Sequential mutation of an antibody Fv against a peptidoglycan-binding domain-containing protein from Streptomyces

The target was a peptidoglycan-binding domain-containing protein from Streptomyces, possibly a single domain of it; domains of this family typically recognise the bacterial cell wall. The binder was an antibody Fv, a heavy and a light variable domain. Nothing here was measured: the structures and the outcomes alike were computed, and whether any of these designs really binds is unknown.

Target sequence: MSRGDQGPEVVELQQRLKEKWMYWGDLDGDYDRQVEDAVRQYQWENRIRTDRVGVYGPDTRRKLESETREP

Starting design: VH: EVQLQESGPGLVKPGGSLSLSCAASGFTFSSYDMSWVRQTPERGLEWVAYISKKGSSTYAPSTVKGRFTVSRDNAKNTLYLQMNSLTSEDTAVYYCAAMDDDYPGAFAYWGQGTLVTVSS VL: DIQMTQSPASLSASVGDRVTITCRASENINYYLAWYQQKPGKSPKLLVYNIDSLLEGVPSRFSGSGSGTDFSLTISSLQPEDFATYYCQHAHYRPITFGSGTKLEIK

Here is the predicted structure of the unmutated complex.
Amino acid sequence: MSRGDQGPEVVELQQRLKEKWMYWGDLDGDYDRQVEDAVRQYQWENRIRTDRVGVYGPDTRRKLESETREP
Amino acid sequence: EVQLQESGPGLVKPGGSLSLSCAASGFTFSSYDMSWVRQTPERGLEWVAYISKKGSSTYAPSTVKGRFTVSRDNAKNTLYLQMNSLTSEDTAVYYCAAMDDDYPGAFAYWGQGTLVTVSS
Amino acid sequence: DIQMTQSPASLSASVGDRVTITCRASENINYYLAWYQQKPGKSPKLLVYNIDSLLEGVPSRFSGSGSGTDFSLTISSLQPEDFATYYCQHAHYRPITFGSGTKLEIK
Repeated sequence: MSRGDQGPEVVELQQRLKEKWMYWGDLDGDYDRQVEDAVRQYQWENRIRTDRVGVYGPDTRRKLESETREP
Repeated sequence: EVQLQESGPGLVKPGGSLSLSCAASGFTFSSYDMSWVRQTPERGLEWVAYISKKGSSTYAPSTVKGRFTVSRDNAKNTLYLQMNSLTSEDTAVYYCAAMDDDYPGAFAYWGQGTLVTVSS
Repeated sequence: DIQMTQSPASLSASVGDRVTITCRASENINYYLAWYQQKPGKSPKLLVYNIDSLLEGVPSRFSGSGSGTDFSLTISSLQPEDFATYYCQHAHYRPITFGSGTKLEIK
């Protein structure tokens, strides 16, 4: 998932990033700049270099899902 | 021109409550996350409340959690802060501040501040 | 909570001087570091975001730098309007916290 995506999977991402205190916005299902910045911060914190910066790819998803509760 | 105008100054006794408001103009209010920041000479600047653009996500730090409640009315371009169980440590100038996504995590626009005094 | 330690607490300088104000975070912060200017009786004004990005309209004599825990605001040639108190601020983790401020005075 990346900038411009919409839907229930983006809501789940927002909820998981909120649990990590990296996303502060509405749970509205919009992968906007605020979500992109939160994903970028998560990747930097966890040294995830295999996914594109700011893109919620397979490695970023695996790590974030391992640390957070399913909404 | 971006303008943020806090409600006028407030005087309240310890244990009391006070509601602040902040009227916004000159920008699309619903497009901005909003915060309340307070300031004293002794403690400096302190972030005390946050609310997301649509109001579905809020935050208050532990110093005021459970006592301060932030809300917004996007139809009225107004930010609110409900302050309960006030003590003399809550005496400060209170600013409303707008957070612009172009400047992540920063406070792009500030009101002029309103003094809240908690005194017997 | 991340503590932001500013130094010096106050600084006297002359117009034309190069001044540097420092800010140290109690733990590594990424890129969410901002600087504000506040004049007496006024609200803070955002100068720098993301460590080294200047807001539009901020004079080019201001620059931010740093990484990890150590950050600086530099004014390359001090002007009369630059005498104010300067604050750093992080947004790496909640709560957002500010430094204690550096008061810059004219001599």

Residues were numbered sequentially along each chain, not by an antibody scheme. In the predicted complex, the heavy chain covered the target loop from Trp21 to Asp28. Its second CDR did most of this work: Ser52, Lys53, Lys54 and Ser56 gathered around target Asp26, Ser57 reached Lys18, and Tyr50 and Tyr59 lay on Trp24 and Trp21. Heavy Asp33 hydrogen-bonded to Gln34, and heavy Asp102 formed a salt bridge with Arg33. The light chain sat over a helix, with Asn30, Tyr31 and Tyr32 on Trp44, Arg40 and Gln41, and His92 and Tyr93 near Glu45. Light Arg94 and Ile96 completed the contact with the tryptophans.

Each candidate below carried two mutations and was compared with the best design so far.

1. The first candidate combined two heavy chain mutations, D33Q and K54Y. Asp33 hydrogen-bonded to target Gln34. Lys54 packed on Asp26, bonded to it through its backbone, and formed a salt bridge with Asp28. What D33Q/K54Y was predicted to do to binding was weaken it, and the starting design was retained. The variant's pose was too uncertain for its new contacts to be read. A likely factor is that tyrosine cannot supply the positive charge that lysine held opposite Asp28.

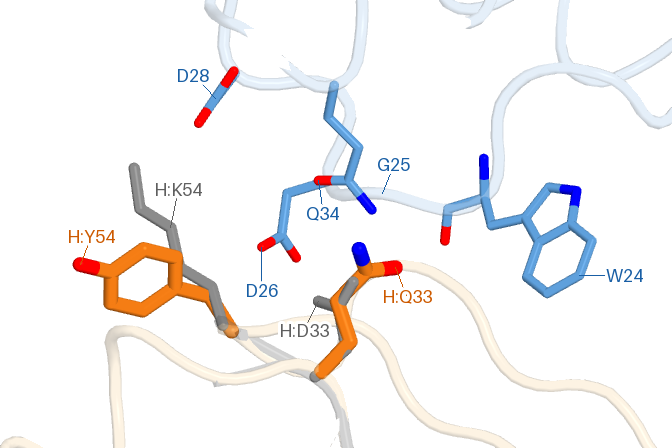
Close-up of heavy K54Y and D33Q laid onto the earlier design's pose, with the old side chains in gray, the new ones in orange and target residues Trp24, Gly25, Asp26, Asp28 and Gln34 in blue. Only one of the repeated predictions is pictured each time, with dashes for its possible hydrogen bonds; the text goes by what most predictions agree on, which may be fewer bonds.

2. The next candidate carried heavy S52N and Y59A. Ser52 packed on Gly25 and Asp26 and hydrogen-bonded to Asp26, while Tyr59 lay against Trp21. Under S52N/Y59A, the modelled interface with the target became weaker, and the best design so far did not change. No dependable placement was predicted for either new residue. Alanine has no aromatic ring to set against Trp21, which may have contributed; the share due to S52N is unknown.

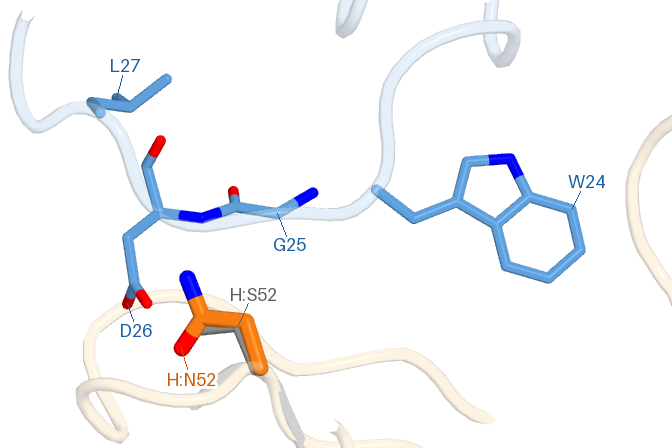
Close-up of heavy S52N laid onto the earlier design's pose, with target residues Trp24, Gly25, Asp26 and Leu27.

3. Attention moved to the third light chain CDR, with H92Y and Y93R. His92 hydrogen-bonded to Gln41, through both backbone and side chain, and to Glu45; Tyr93 also hydrogen-bonded to Glu45. Introducing H92Y/Y93R gave a predicted improvement in binding, and this variant became the best design so far. Tyr92 now packed on Gln41 and hydrogen-bonded to Glu45, while Arg93 formed a salt bridge with Glu45. Light Tyr31 lost its contacts with Arg40. The opposite charges of Arg93 and Glu45 probably helped, although the two mutations were not separated.

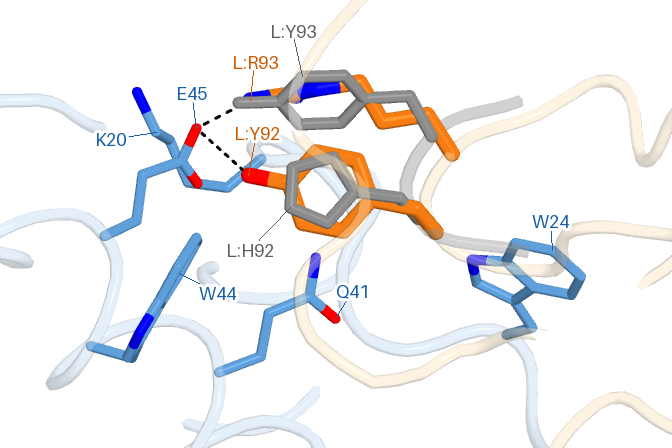
Close-up of light H92Y and Y93R, with target residues Lys20, Trp24, Gln41, Trp44 and Glu45.

4. Heavy K53N and S57T followed. Lys53 bonded to Asp26 through its backbone and to Gln34 through its side chain; Ser57 hydrogen-bonded to Lys18 and to the backbone of Trp24. Binding to the target was examined for the K53N/S57T variant, and the computed result was a large loss relative to the best design so far, which was kept. The variant could not be placed with confidence. Asparagine is shorter than lysine and uncharged, so it may not have replaced lysine's role beside Asp26 and Gln34.

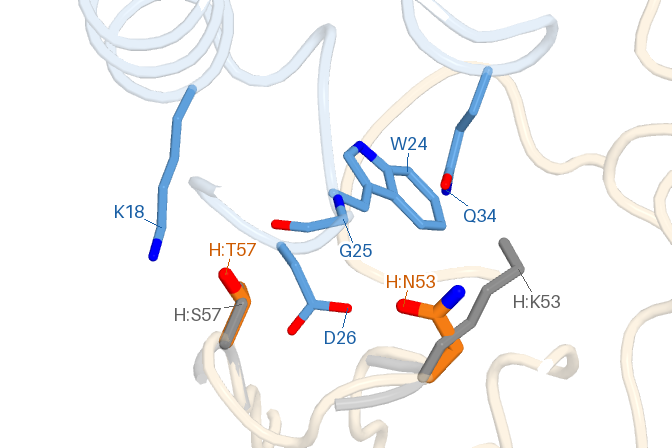
Close-up of heavy S57T and K53N laid onto the earlier design's pose, with target residues Lys18, Trp24, Gly25, Asp26 and Gln34.

5. Two small heavy chain residues were then enlarged together, by S52H and S56R. Ser52 packed on Gly25 and Asp26 and hydrogen-bonded to Asp26; Ser56 bonded to Asp26 through both backbone and side chain. What S52H/S56R was expected to do to binding was weaken it greatly, and the mutations were not carried forward. The new contacts remained unresolved. Arginine carries a charge opposite to that of Asp26, so charge is an unlikely culprit; the added bulk is a more plausible one.

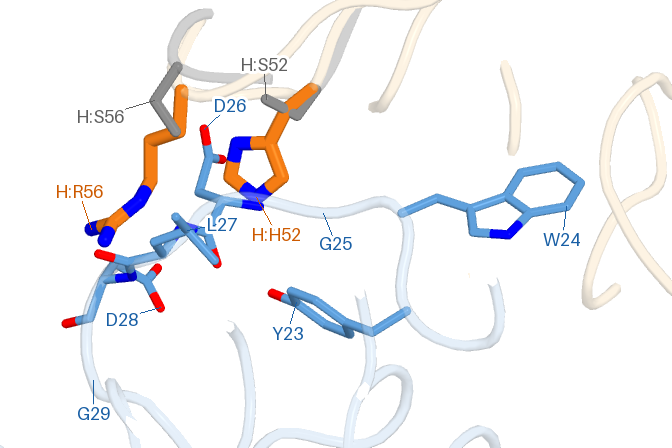
Close-up of heavy S56R and S52H laid onto the earlier design's pose, with target residues Tyr23, Trp24, Gly25, Asp26, Leu27, Asp28 and Gly29.

6. The same two serines, with the same contacts to Gly25 and Asp26, were next reduced to glycine by heavy S52G and S56G. Under S52G/S56G, the interface with the target was predicted to become much weaker, and the best design so far stood. Again the pose was not reliable enough to list contacts. Glycine has no side chain hydroxyl, so both side chain hydrogen bonds to Asp26 would have been forfeited, a probable reason for the loss.

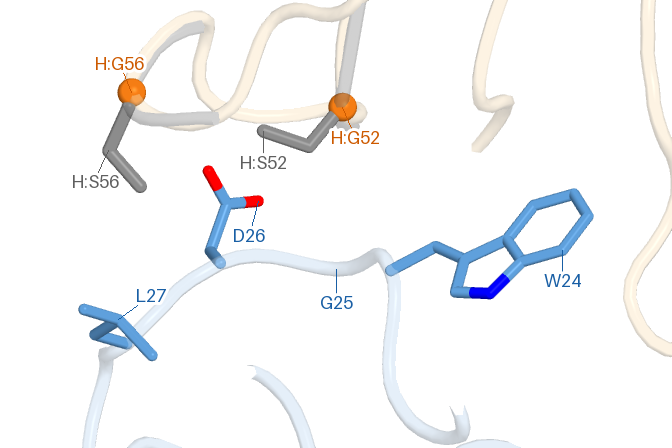
Close-up of heavy S52G and S56G laid onto the earlier design's pose, with target residues Trp24, Gly25, Asp26 and Leu27.

7. One mutation on each chain came next: heavy K54P and light N30T. Lys54 held Asp26 by packing and by a backbone hydrogen bond, and formed a salt bridge with Asp28; light Asn30 packed on Trp44. Introducing K54P/N30T gave a large predicted decline in binding, and neither mutation was kept. Where the new residues would sit was unclear. Proline, like the tyrosine tried earlier at this position, lacks the positive charge that faced Asp28, which may explain part of the result.

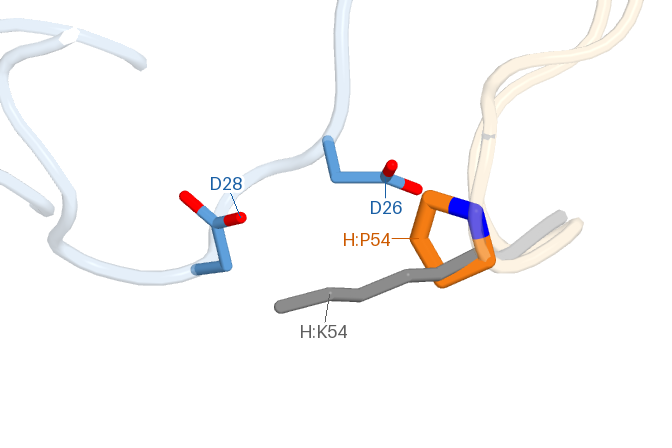
Close-up of heavy K54P laid onto the earlier design's pose, with target residues Asp26 and Asp28.

8. Another candidate paired heavy S56V with light Y92R. Ser56 made its two kinds of hydrogen bond to Asp26, while Tyr92 packed on Gln41 and hydrogen-bonded to Glu45. Binding to the target was examined for the S56V/Y92R variant, and the model returned a large loss relative to the best design so far, which stayed in place. The contacts of the variant could not be trusted. Valine's side chain cannot hydrogen-bond to Asp26, a reasonable partial explanation; the contribution of Arg92 cannot be separated.

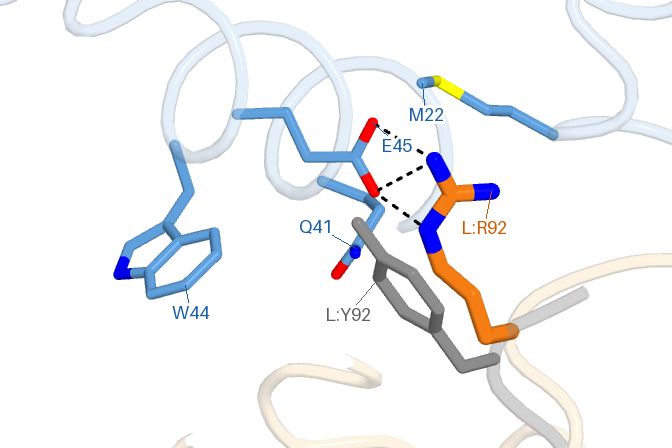
Close-up of light Y92R, with target residues Met22, Gln41, Trp44 and Glu45.

9. Heavy G55F was joined to light R94Q. Gly55 made a backbone hydrogen bond to Asp26, and Arg94 packed on Trp21 and Trp24. What G55F/R94Q was predicted to do to binding was weaken it by a wide margin, and the best design so far remained as it was. The predicted arrangement was too doubtful to interpret in detail. Phenylalanine is far bulkier than glycine and may have crowded the close approach to Asp26, but the loss of Arg94 could matter as well.

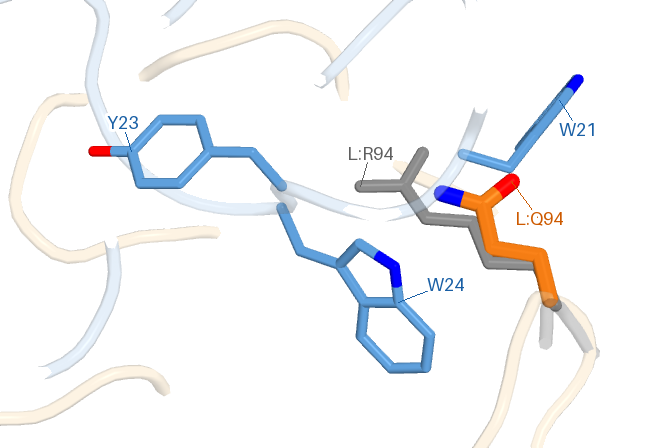
Close-up of light R94Q laid onto the earlier design's pose, with target residues Trp21, Tyr23 and Trp24.

10. Heavy S56I and light Y32F were tried together. Ser56 hydrogen-bonded to Asp26 through backbone and side chain, and light Tyr32 packed on Gln41. Under S56I/Y32F, the modelled interface became much weaker, and the pair was set aside. Neither new side chain could be located reliably. Phenylalanine keeps the aromatic ring of Tyr32, whereas isoleucine, like valine before it, has no polar group for Asp26; the latter change is the more obvious suspect, though not an isolated one.

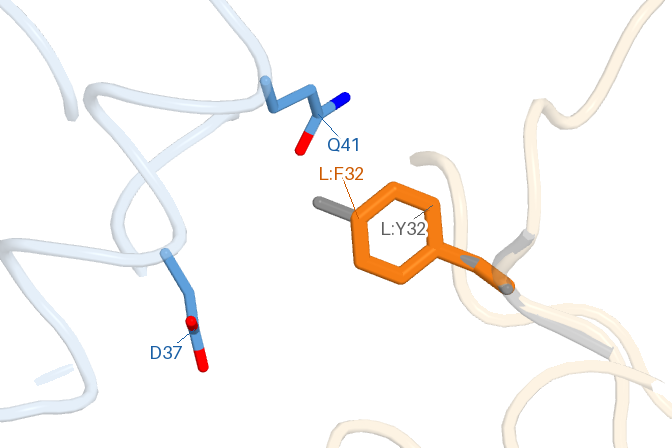
Close-up of light Y32F laid onto the earlier design's pose, with target residues Asp37 and Gln41.

11. Heavy S56T and light P95N were then combined. Ser56 bonded to Asp26 as before, and Pro95 had no lasting contact with the target. Introducing S56T/P95N gave a large predicted improvement in binding, and this variant became the best design so far. Thr56 kept both kinds of hydrogen bond to Asp26, and Asn95 only grazed Trp24. Elsewhere, heavy Tyr59 now also packed on Trp24, heavy Pro104 on Asp37 and light Tyr31 on Arg40, while heavy Tyr50 lost its bond to the backbone of Trp24 and light Arg94 its packing there. Threonine retains serine's hydroxyl, which fits the preserved contact, but the size of the gain cannot be assigned to either mutation.

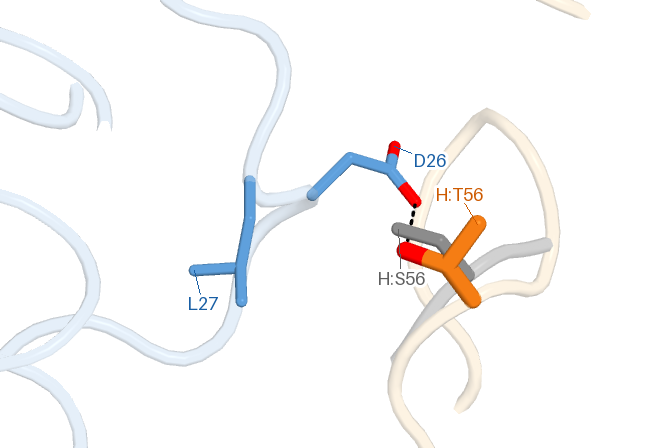
Close-up of heavy S56T, with target residues Asp26 and Leu27.

12. Two leucines followed, heavy P104L and light R94L. Pro104 packed on Asp37, and Arg94 on Trp21. Binding to the target was examined for the P104L/R94L variant, and the predicted result was a large loss relative to the best design so far, which was retained. Leu104 still packed on Asp37, and Leu94 touched both Trp21 and Trp24. Heavy Tyr50 regained its bond to the backbone of Trp24 and light Arg93 packed on Trp21, but heavy Trp47 left Trp24. These contacts do not account for so large a loss.

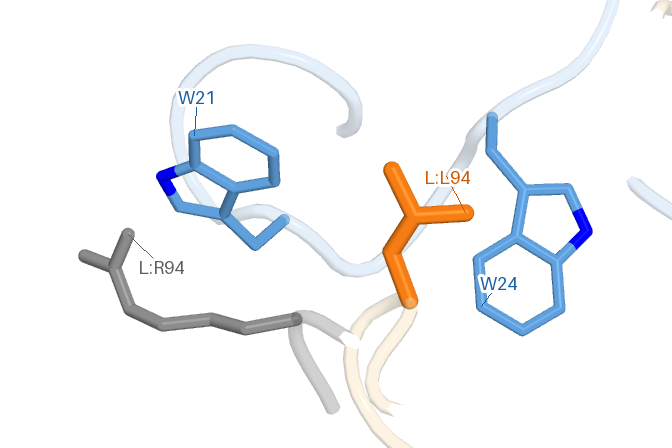
Close-up of light R94L, with the old binder laid onto the new pose and target residues Trp21 and Trp24.

13. Heavy D33E and Y59P were introduced together. Asp33 hydrogen-bonded to Gln34, and Tyr59 packed on Trp21 and Trp24. What D33E/Y59P was expected to do to binding was weaken it, and the best design so far was unaltered. Glu33 preserved the bond to Gln34, but Pro59 reached only Trp24. Heavy Lys53 exchanged its hydrogen bond to Gln34 for a salt bridge with Asp32. The missing aromatic ring beside Trp21 is a plausible cause, as it was for alanine at this position.

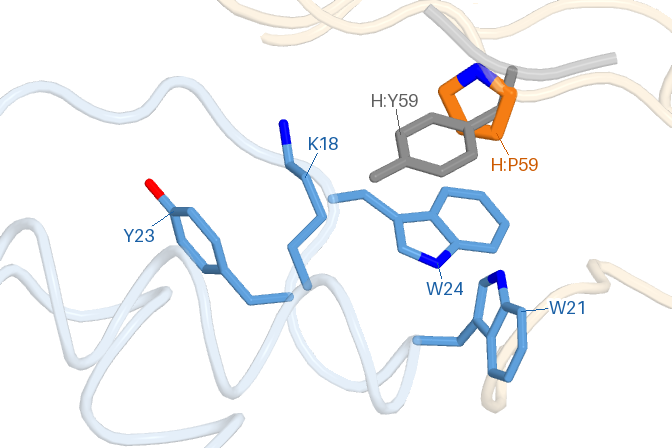
Close-up of heavy Y59P, with target residues Lys18, Trp21, Tyr23 and Trp24.

14. Heavy P104V was coupled with light Y92L. Pro104 packed on Asp37, and Tyr92, in the current pose, packed on Trp24. Under P104V/Y92L, the interface with the target was predicted to become much weaker, and neither mutation was adopted. Val104 made only marginal contact with Asp37, while Leu92 still packed on Trp24 and heavy Tyr59 gained a hydrogen bond to the backbone of Tyr23. The one weakened contact seems too small to explain the outcome.

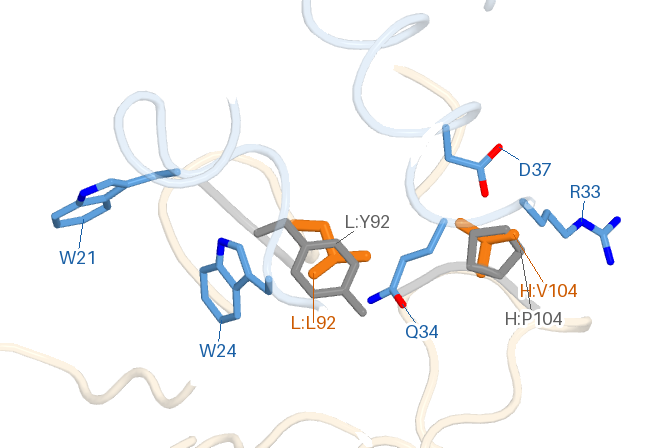
Close-up of light Y92L and heavy P104V, with target residues Trp21, Trp24, Arg33, Gln34 and Asp37.

15. Heavy G55N and light Y31S made up the next candidate. Gly55 had only a slight contact with Asp26, whereas light Tyr31 hydrogen-bonded to and packed on both Asp37 and Arg40. Introducing G55N/Y31S gave a large predicted decline in binding, and the best design so far was kept. Asn55 changed little at Asp26, but Ser31 had no steady contact with the target. Heavy Pro104 also left Asp37, and light Tyr32 left Gln41. Serine is probably too small to replace tyrosine between Asp37 and Arg40.

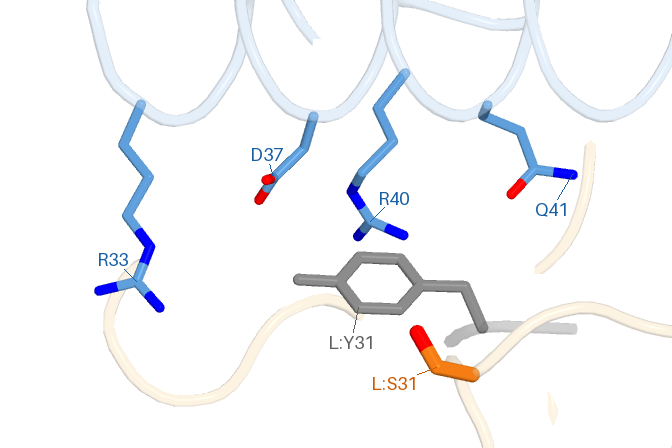
Close-up of light Y31S, with target residues Arg33, Asp37, Arg40 and Gln41.

16. Light Tyr31 was changed again, by Y31K, alongside light Y92G. Tyr31 engaged Asp37 and Arg40 as before, and Tyr92 packed on Trp24. Binding to the target was examined for the Y31K/Y92G variant, and the computed outcome was a large loss relative to the best design so far, which was not replaced. Lys31 formed a salt bridge with Asp37 but no longer touched Arg40, and Gly92 scarcely met Trp24. Light Arg93 packed on Met22, while heavy Pro104 lost Asp37. Lysine shares the positive charge of Arg40, which may have made it a poor substitute for tyrosine.

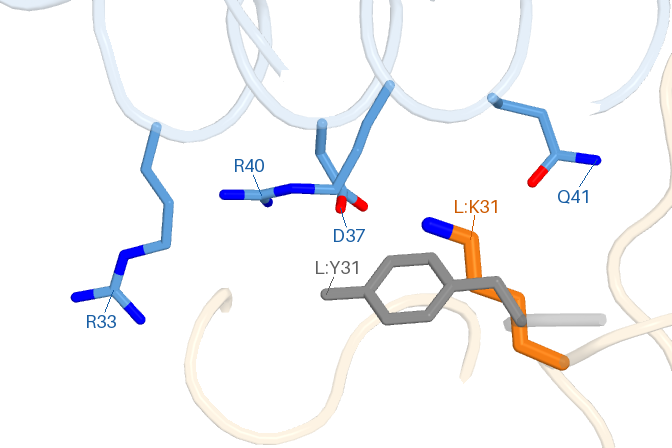
Close-up of light Y31K, with target residues Arg33, Asp37, Arg40 and Gln41.

17. Light Y92G appeared again, now with heavy T56S. Thr56 bonded to Asp26 through backbone and side chain, and Tyr92 packed on Trp24. What T56S/Y92G was predicted to do to binding was leave it about as it was, so the best design so far was not replaced. Ser56 reproduced both bonds to Asp26, as expected from its shared hydroxyl. Gly92 had little contact with Trp24, while light Arg93 packed on Met22 and came close to the like-charged Lys20. The packing of Tyr92 therefore seems dispensable in this pairing, although opposing effects could have cancelled.

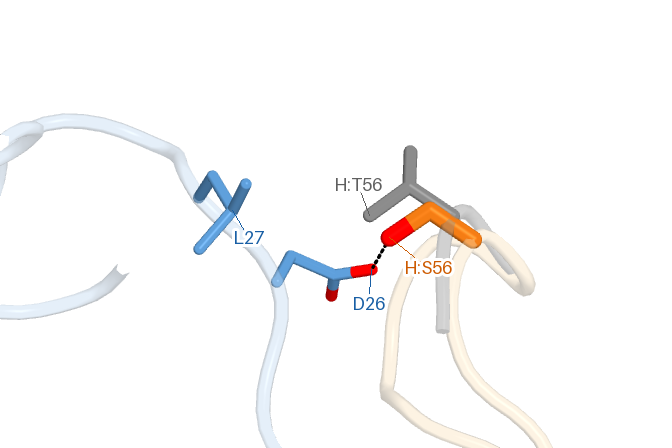
Close-up of heavy T56S, with target residues Asp26 and Leu27.

18. Heavy S52M and G55Y were the remaining pair. Ser52 packed on Gly25 and hydrogen-bonded to Asp26, and Gly55 lightly touched Asp26. Under S52M/G55Y, the modelled interface became much weaker, and the best design so far was retained. The binder settled in a different pose, with Met52 on Lys18 and Glu19 and Tyr55 on Pro71. Two large side chains in place of small ones probably could not be accommodated in the original arrangement around Asp26.

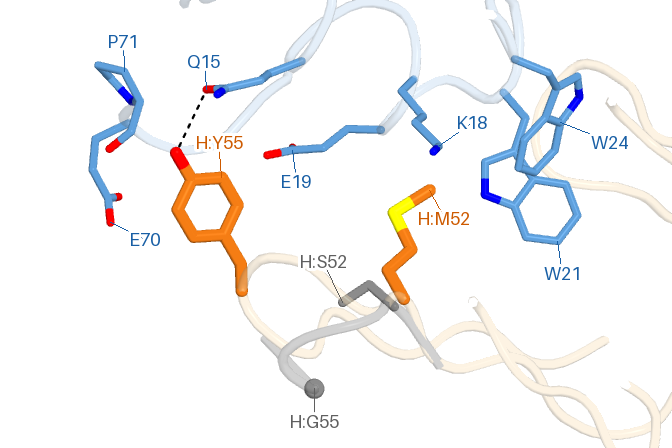
Close-up of heavy S52M and G55Y, with the old binder laid onto the new pose and target residues Gln15, Lys18, Glu19, Trp21, Trp24, Glu70 and Pro71.

The overall best design was therefore the one carrying heavy S56T and light H92Y, Y93R and P95N, predicted to be a large improvement on the starting design.

Final design: VH: EVQLQESGPGLVKPGGSLSLSCAASGFTFSSYDMSWVRQTPERGLEWVAYISKKGTSTYAPSTVKGRFTVSRDNAKNTLYLQMNSLTSEDTAVYYCAAMDDDYPGAFAYWGQGTLVTVSS VL: DIQMTQSPASLSASVGDRVTITCRASENINYYLAWYQQKPGKSPKLLVYNIDSLLEGVPSRFSGSGSGTDFSLTISSLQPEDFATYYCQHAYRRNITFGSGTKLEIK

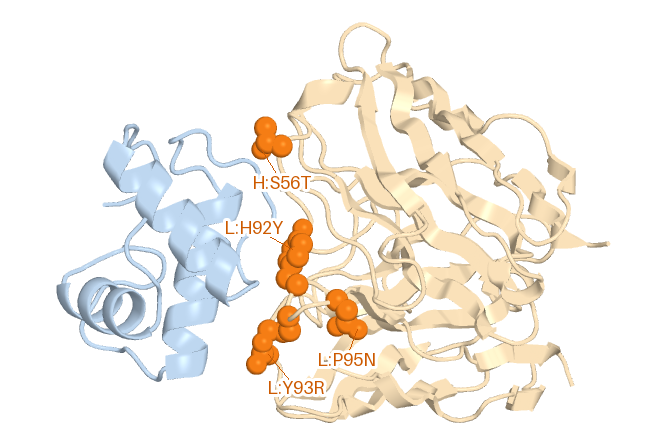
The whole final complex, with the target in pale blue, the binder in pale orange and the side chains that differ from the starting design shown as orange spheres.

Taken together, the predictions favored a binder whose second heavy chain CDR fits closely around target Asp26. Small hydroxyl residues suited positions 52 and 56: serine was kept at 52, and serine or threonine served at 56, whereas glycine, greasy or bulky replacements all fell in losing pairs. Position 55 was best left as glycine. Lysines at 53 and 54 suited this acidic loop, although the salt bridge from Lys54 to Asp28 was absent from the final pose and so may not be essential. An aromatic residue at heavy 59 was favored against Trp21 and Trp24, since alanine and proline both accompanied losses.

On the light chain, Tyr31 appeared valuable because it engaged both Asp37 and Arg40, which neither serine nor lysine did. Arginine at 93 was favored opposite Glu45. Arginine at 94 was also best retained, though the contacts did not show why leucine failed. Position 92 looked more forgiving: tyrosine arrived with a gain and glycine with parity, but arginine and leucine only in losing pairs. Asparagine at 95 came with the largest gain, yet its own contribution was never isolated.

The predictions therefore advise against bulk near Asp26, against removing aromatic rings from the tryptophans, and against placing a positive charge beside Arg40. Because every candidate changed two residues at once, these remain preferences rather than proven rules, and single mutations would be the clearest way to test them.